# Shaping a minibinder's interface with a YopX protein domain-containing protein

The target was a YopX protein domain-containing protein.

Target sequence: MRRIKFRGKRIDGKGWIRNSYTLIQDGDGTWLHDNDVEKIDENTLGRFTGLCDKSGKEIYEGDIVKGFCYEDFYTGIKGNVNAVVRWIDIYAGFMFDVGARCFHDMRDARKIEIIGNIFDNPELLATHQ

Starting binder sequence: MLTTRDLARRIVKALAERGISHVNIFIDDNPKDPNSYVVELVGFEEDSDEPAWTEVFTVSKNQ

The predicted pose of the binder on its target:
Amino acid sequence: MRRIKFRGKRIDGKGWIRNSYTLIQDGDGTWLHDNDVEKIDENTLGRFTGLCDKSGKEIYEGDIVKGFCYEDFYTGIKGNVNAVVRWIDIYAGFMFDVGARCFHDMRDARKIEIIGNIFDNPELLATHQ
Amino acid sequence: MLTTRDLARRIVKALAERGISHVNIFIDDNPKDPNSYVVELVGFEEDSDEPAWTEVFTVSKNQ
């Protein structure tokens, strides 16, 4: 599977373009090709990570995933935490960002499940620890 | 006058006719000639995330 492909949300309100292999950038904005050249909201542009979640869904930059746990150091109380898929420059790679500058390696991709993305589902980032 | 969207359509079509689908396309005004665009193509192999080739050329806006 080719690693260079993109998704983005169309500015015309007709939803997402996914699996686009052609990124176009010009002075007017950012465009993706699927059946035609369509303008997207550049803030929603996301790269395919090259990996799939436990159910085989392709993981893109900006996806929200579940399947991580944390333990409160002081109380010992355990909880679940959602993560955001982000490119982290210091690691030169995609990581699962669980907050508080804590990142998990993408090797855990087979153990997690995509539950949304930061653009459609910002409420999922309000989850407790 | 040729829009950047129509130019992108032409480029995608021409690449598809040659069996080339994994390309990033950058279109800017030409600073040396306001009546043209500068186009950069960055091509990729099907199973690689590293650029395989690049091409830069100009296209007249008056088409």

All structures here were modeled, and every effect on binding is a prediction rather than a measurement.

## The helix and the first strand

The first mutant changed binder Ala8 to Lys and Asn24 to His. Ala8, in the helix, had rested against target Ile24 and Val37, and Asn24, in the first strand, against target Leu23. The pair was predicted to be neutral and was not kept. Lys8 added a salt bridge to target Asp26 and contact with Trp31, while His24 reached target Phe6. However, binder Thr4 lost its hold on that same aspartate, so gains and losses may have cancelled.

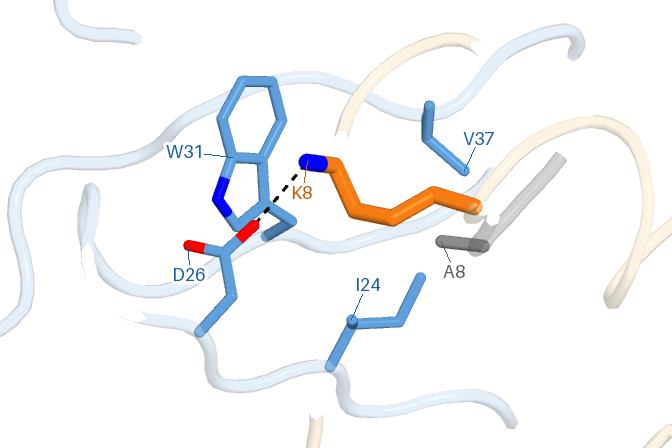
Binder Ala8 (gray) to Lys (orange), with target Ile24, Asp26, Trp31 and Val37 in blue. Throughout, dashed lines are the polar contacts of just the one model drawn; only those that persist from model to model count as bonds in the text.

Next came binder Ile25 to Leu. The isoleucine had lain against target Thr22 and Ile24, its backbone hydrogen-bonded to those of target Leu23 and Gln25. This substitution was predicted to diminish binding. Leucine preserved the backbone pairing but no longer touched Thr22, suggesting that isoleucine's branching fitted this surface better.

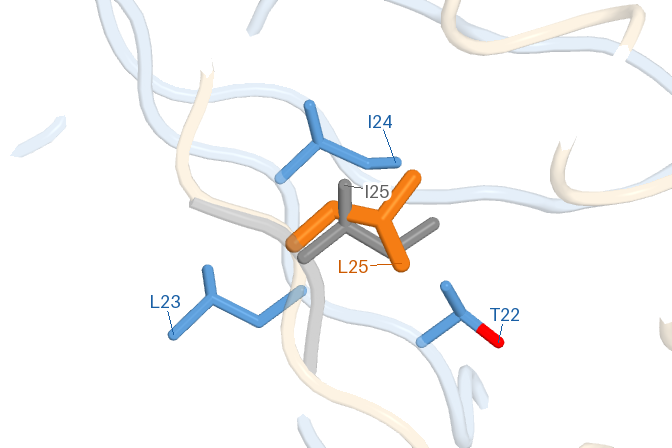
Binder Ile25 to Leu, beside target Thr22, Leu23 and Ile24.

Binder His22, a first-strand residue touching target Arg2 and Tyr21, was changed to Glu. Predicted binding was essentially unchanged, and the starting design stayed. Glu22 formed a salt bridge with target Arg3, and the binder shifted, with its Arg5 leaving target Glu38 and engaging Asp26 and Asp28. One set of charge pairs had apparently been traded for a comparable one.

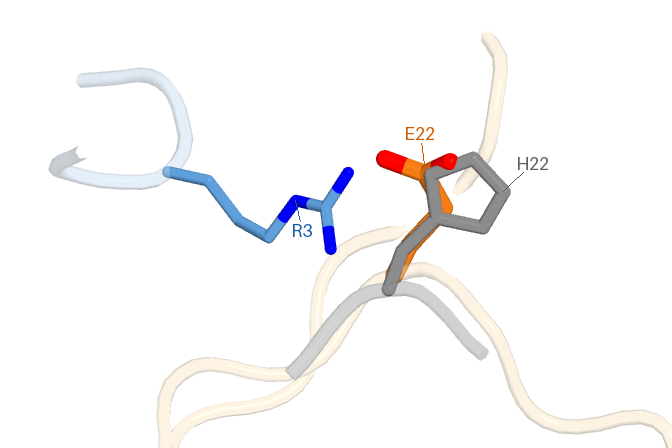
Binder His22 to Glu near target Arg3, with the old binder superimposed on the new pose.

## The helix and the second strand

Two binder substitutions came together, Arg9 to Ala and Phe44 to Arg. From the helix, Arg9 had formed a salt bridge with target Asp36 and touched Val37, while Phe44, in the second strand, had contacted target Arg2 and Ile4. The combination was predicted to be deleterious. Ala9 lost the salt bridge and only grazed Val37, whereas Arg44 retained Ile4 and hydrogen-bonded to the backbone of target Tyr21. Either substitution could have been responsible.

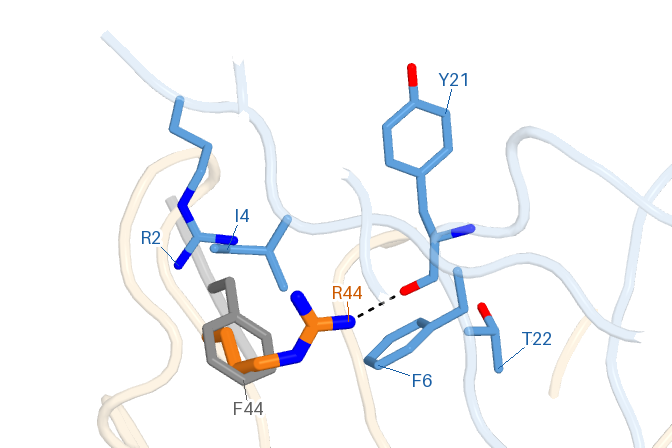
Binder Phe44 to Arg, with target Arg2, Ile4, Phe6, Tyr21 and Thr22.

Binder Arg9 to Lys altered that partner of target Asp36 and Val37 on its own. It was predicted to diminish binding sharply. Yet lysine kept both the salt bridge and the valine contact, so the contacts did not explain the loss.

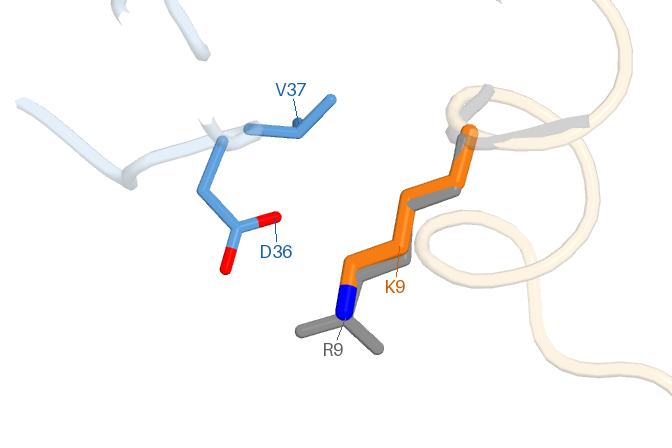
Binder Arg9 to Lys, facing target Asp36 and Val37.

## The loop after the second strand

Binder Ser48, a loop residue that only brushed target Arg2 and Ile4, was changed to Thr. This mutant was predicted to boost binding and became the best design so far. Thr48 scarcely reached Ile4, and no new contact accounted for the gain. Its branched side chain may have steadied the loop, though that is conjecture.

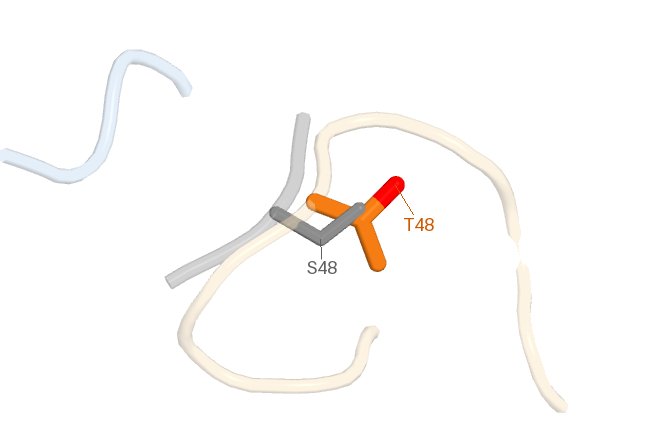
Binder Ser48 to Thr, with no target residue near enough to be drawn.

## The helical face and the paired strand

With Thr48 carried forward, binder Arg9, which contacted target Asp36 and Val37, was changed to Tyr. The predicted effect was strongly deleterious. Tyrosine still leaned on Val37 but could not form the salt bridge. Lost charge may have contributed, but since lysine had also fared badly, the position seemed to need something particular to arginine, perhaps its reach or its broad guanidinium group.

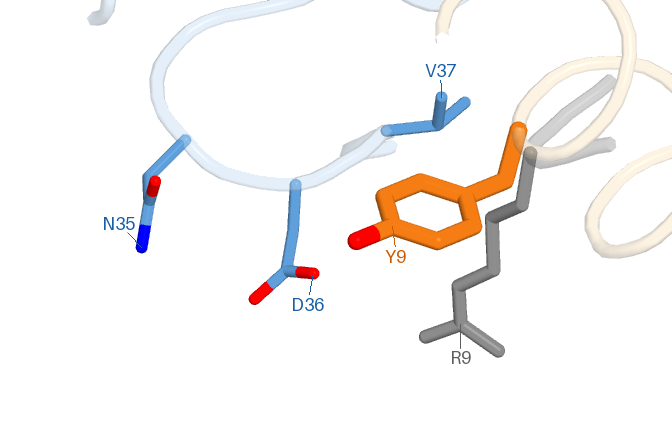
Binder Arg9 to Tyr, near target Asn35, Asp36 and Val37.

Binder Ile27 to Leu affected a first-strand residue whose backbone paired with that of target Gln25. A large loss of binding was predicted. The mutant could not be placed reliably on the target, leaving no contacts to interpret. Isoleucine generally favors strands more than leucine does, so it may have supported the pairing geometry.

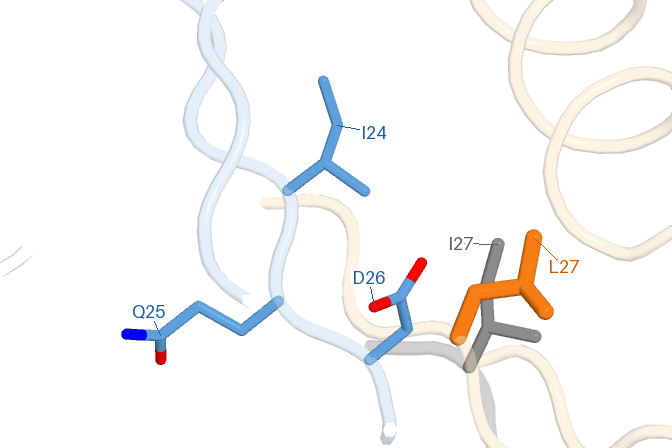
Binder Ile27 to Leu, superimposed on the earlier pose beside target Ile24, Gln25 and Asp26.

In the helix, binder Arg5 was changed to Leu. The arginine had lain against target Trp31 and Val37, formed salt bridges with Asp36 and Glu38, and hydrogen-bonded to the Val37 backbone. Leucine was predicted to diminish binding severely. Again no trustworthy bound arrangement emerged, plausibly because a shorter, uncharged side chain suited this acidic patch poorly.

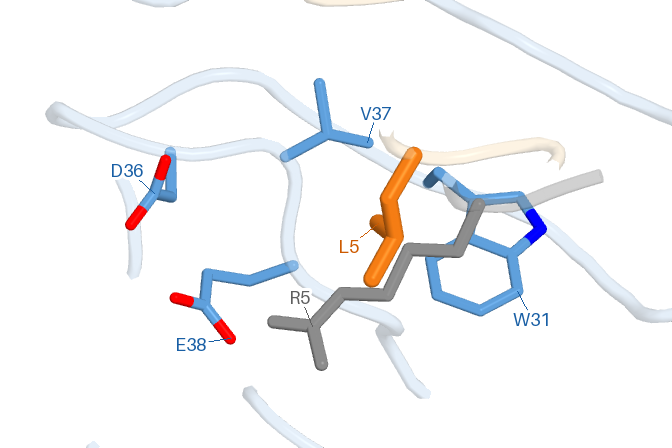
Binder Arg5 to Leu, with target Trp31, Asp36, Val37 and Glu38.

The following mutant changed binder His22 to Ile. In the best design so far, the histidine hydrogen-bonded to target Arg2 and touched Arg2, Ile4 and Tyr21. The substitution was predicted to be beneficial, and Ile22 was carried forward alongside Thr48. It gave up Arg2 but stayed against Ile4 and Tyr21, and binder Asp47 gained contact with target Met1. A strand-favoring, nonpolar side chain probably sat comfortably on those hydrophobic neighbors.

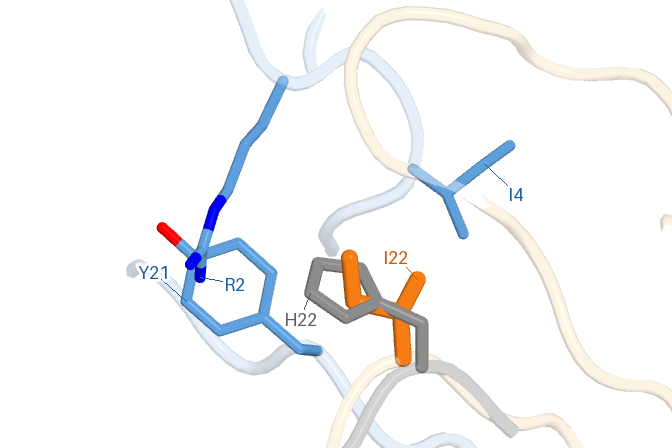
Binder His22 to Ile, among target Arg2, Ile4 and Tyr21.

Binder Arg5 to Lys was then combined with Asn24 to Ala. Arg5 had engaged target Trp31, Asp36, Val37 and Glu38, and Asn24 had touched target Leu23. Together they were predicted to leave binding about the same, and neither was adopted. Lys5 remained against Trp31 and Val37 without the salt bridges or hydrogen bond, while Ala24 hardly reached Leu23. Those polar links thus looked dispensable here, with a long, positive side chain still in place, although Ala24 could have masked a cost.

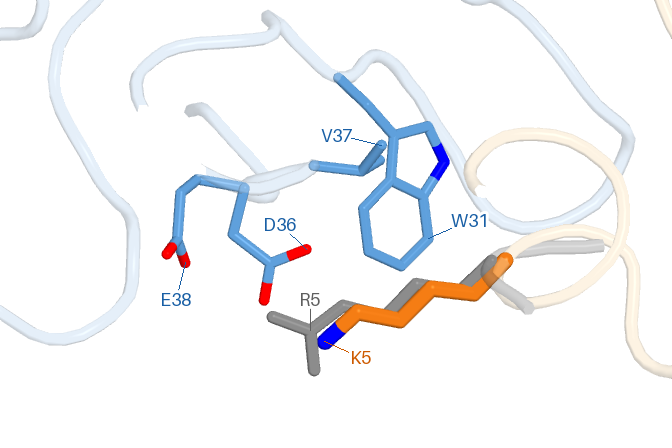
Binder Arg5 to Lys, opposite target Trp31, Asp36, Val37 and Glu38.

## The strand edge and its flanking contacts

Binder Ile22 to Leu was paired with Phe44 to Met. Both original residues had touched target Ile4, and Ile22 also met target Tyr21. Predicted binding fell. Met44 held on to Ile4, but Leu22 kept only Tyr21. Binder Val23 also lost its backbone pairing with target Tyr21 and Leu23 and its contact with Thr22. That fraying probably outweighed a new hydrogen bond from binder Asn24 to the target Leu23 backbone, though neither substitution could be blamed alone.

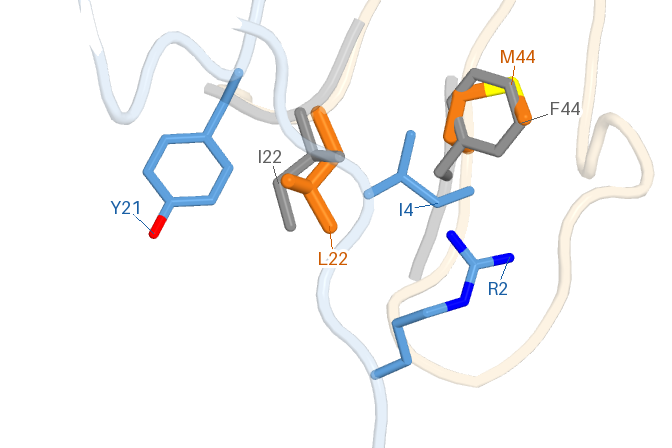
Binder Ile22 to Leu and Phe44 to Met, with target Arg2, Ile4 and Tyr21.

Binder Ile25, seated on target Thr22 and Ile24, was next changed to Ala. This was predicted to be highly deleterious. As with leucine, the backbone pairing and Ile24 contact survived while the Thr22 contact vanished. Farther away, binder Glu46 gained a backbone hydrogen bond to target Arg3, and binder Asp47 left target Met1. Both replacements at position 25 pointed to the value of covering Thr22 and Ile24 together.

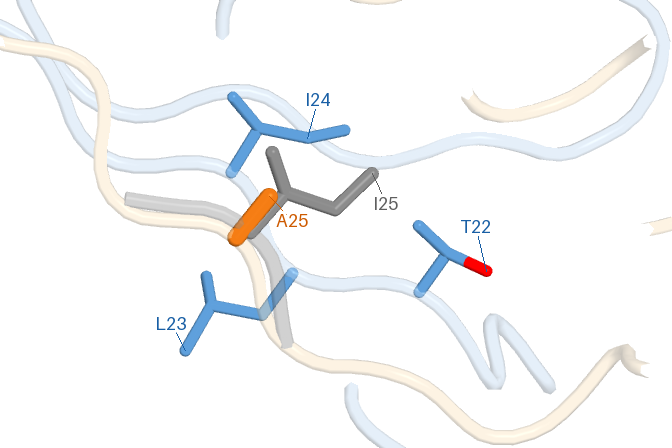
Binder Ile25 to Ala, alongside target Thr22, Leu23 and Ile24.

Another mutant joined binder Thr4 to Ile with Ile22 to Leu. Thr4, in the helix, had touched and hydrogen-bonded to target Asp26, and Ile22 had rested on target Ile4 and Tyr21. The pair was predicted to diminish binding greatly. The new isoleucine contacted target Ile24, Asp26 and Trp31 without the hydrogen bond, and Leu22 merely skimmed target Arg3. The binder shifted, its Ser21 and Asn24 engaging the target's N-terminal segment while its Val23 lost target Tyr21 and Thr22. Both Leu22 mutants had disturbed this pairing, which cast suspicion on leucine without isolating its effect.

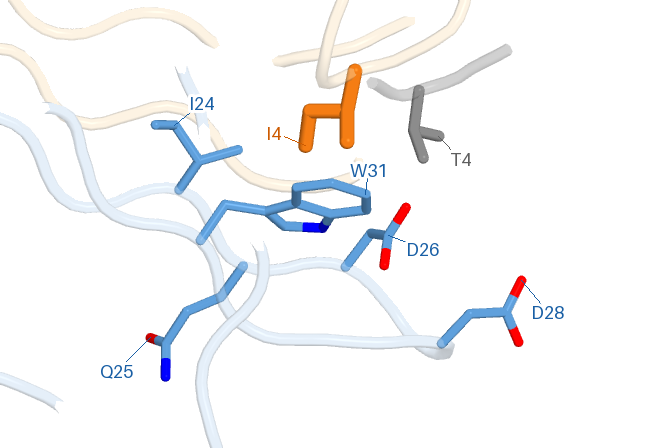
Binder Thr4 to Ile, near target Ile24, Gln25, Asp26, Asp28 and Trp31.

Binder Ile22 to Asn and Asn24 to Leu were made together, replacing one residue that touched target Ile4 and Tyr21 and another that touched target Leu23. The mutant was predicted to boost binding and took over as the best design so far. Asn22 hydrogen-bonded to the backbones of Ile4 and Tyr21 while still contacting the tyrosine, and Leu24 spanned target Phe6 and Leu23. Binder Glu46 replaced Asp47 against target Met1 and hydrogen-bonded to its backbone. Satisfying backbone groups and covering a hydrophobic patch could each have helped, but their shares could not be separated.

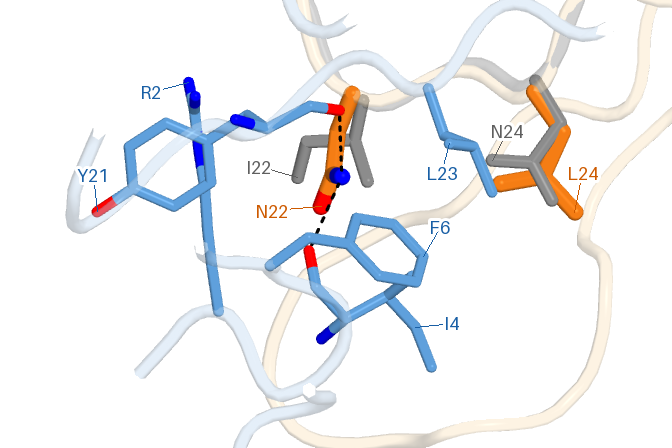
Binder Ile22 to Asn and Asn24 to Leu, with target Arg2, Ile4, Phe6, Tyr21 and Leu23.

On that background, binder Arg5 to Lys was combined with Ile27 to Glu. Arg5 had held target Trp31, Asp36, Val37 and Glu38, and Ile27 had paired with the backbone of target Gln25. Binding was predicted to drop steeply. Lys5 retained only Trp31, and binder Glu46 lost target Met1. Glu27 kept its backbone bond but brought a negative charge close to target Asp26. Because Lys5 had been tolerated in another combination, repulsion or the loss of isoleucine at position 27 seemed the likelier cause, though this remained unproven.

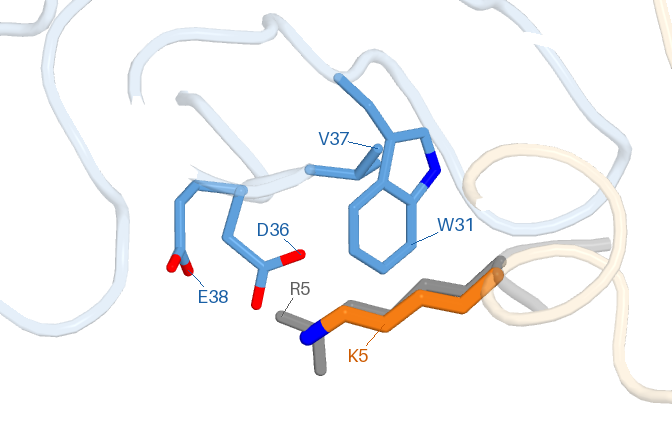
Binder Arg5 to Lys, beside target Trp31, Asp36, Val37 and Glu38.

## The whole interface

The best design overall carried His22 to Asn, Asn24 to Leu and Ser48 to Thr. It was predicted to bind far better than the starting design, and its interface was modeled with confidence.

Final binder sequence: MLTTRDLARRIVKALAERGISNVLIFIDDNPKDPNSYVVELVGFEEDTDEPAWTEVFTVSKNQ

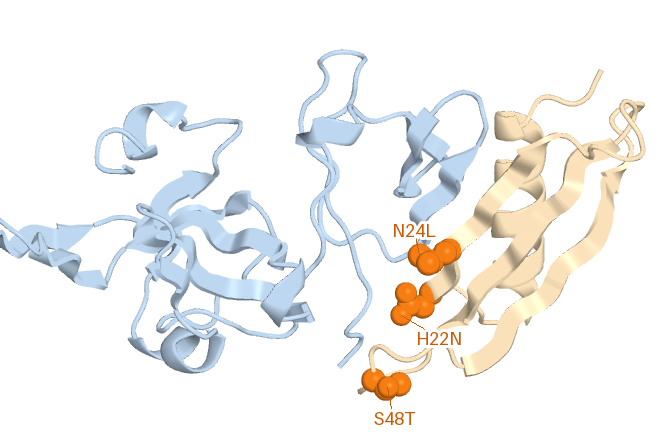
The final complex, with the target pale blue, the binder pale orange and side chains that differ from the start as orange spheres.

The predictions favored a binder strand paired backbone to backbone with target Tyr21, Leu23 and Gln25, through binder Val23, Ile25 and Ile27. Isoleucine was preferred at 25 and 27, even over leucine. Binder position 22 did well with isoleucine, and better with a hydrogen-bonding asparagine when accompanied by a hydrophobic Leu24 over target Phe6 and Leu23. Threonine was favored at loop position 48 for unclear reasons, and binder Phe44 remained against target Ile4, though it was never changed alone.

On the binder helix, the predictions favored arginine at 9 opposite target Asp36, and a long, positive residue at 5, most safely arginine, across target Trp31 and Val37. Binder Thr4 kept its hydrogen bond to target Asp26 in the best design. The predictions argued against shrinking binder position 25, placing an acid near target Asp26, or making substitutions that loosened the strand pairing, as both combinations containing Leu22 did.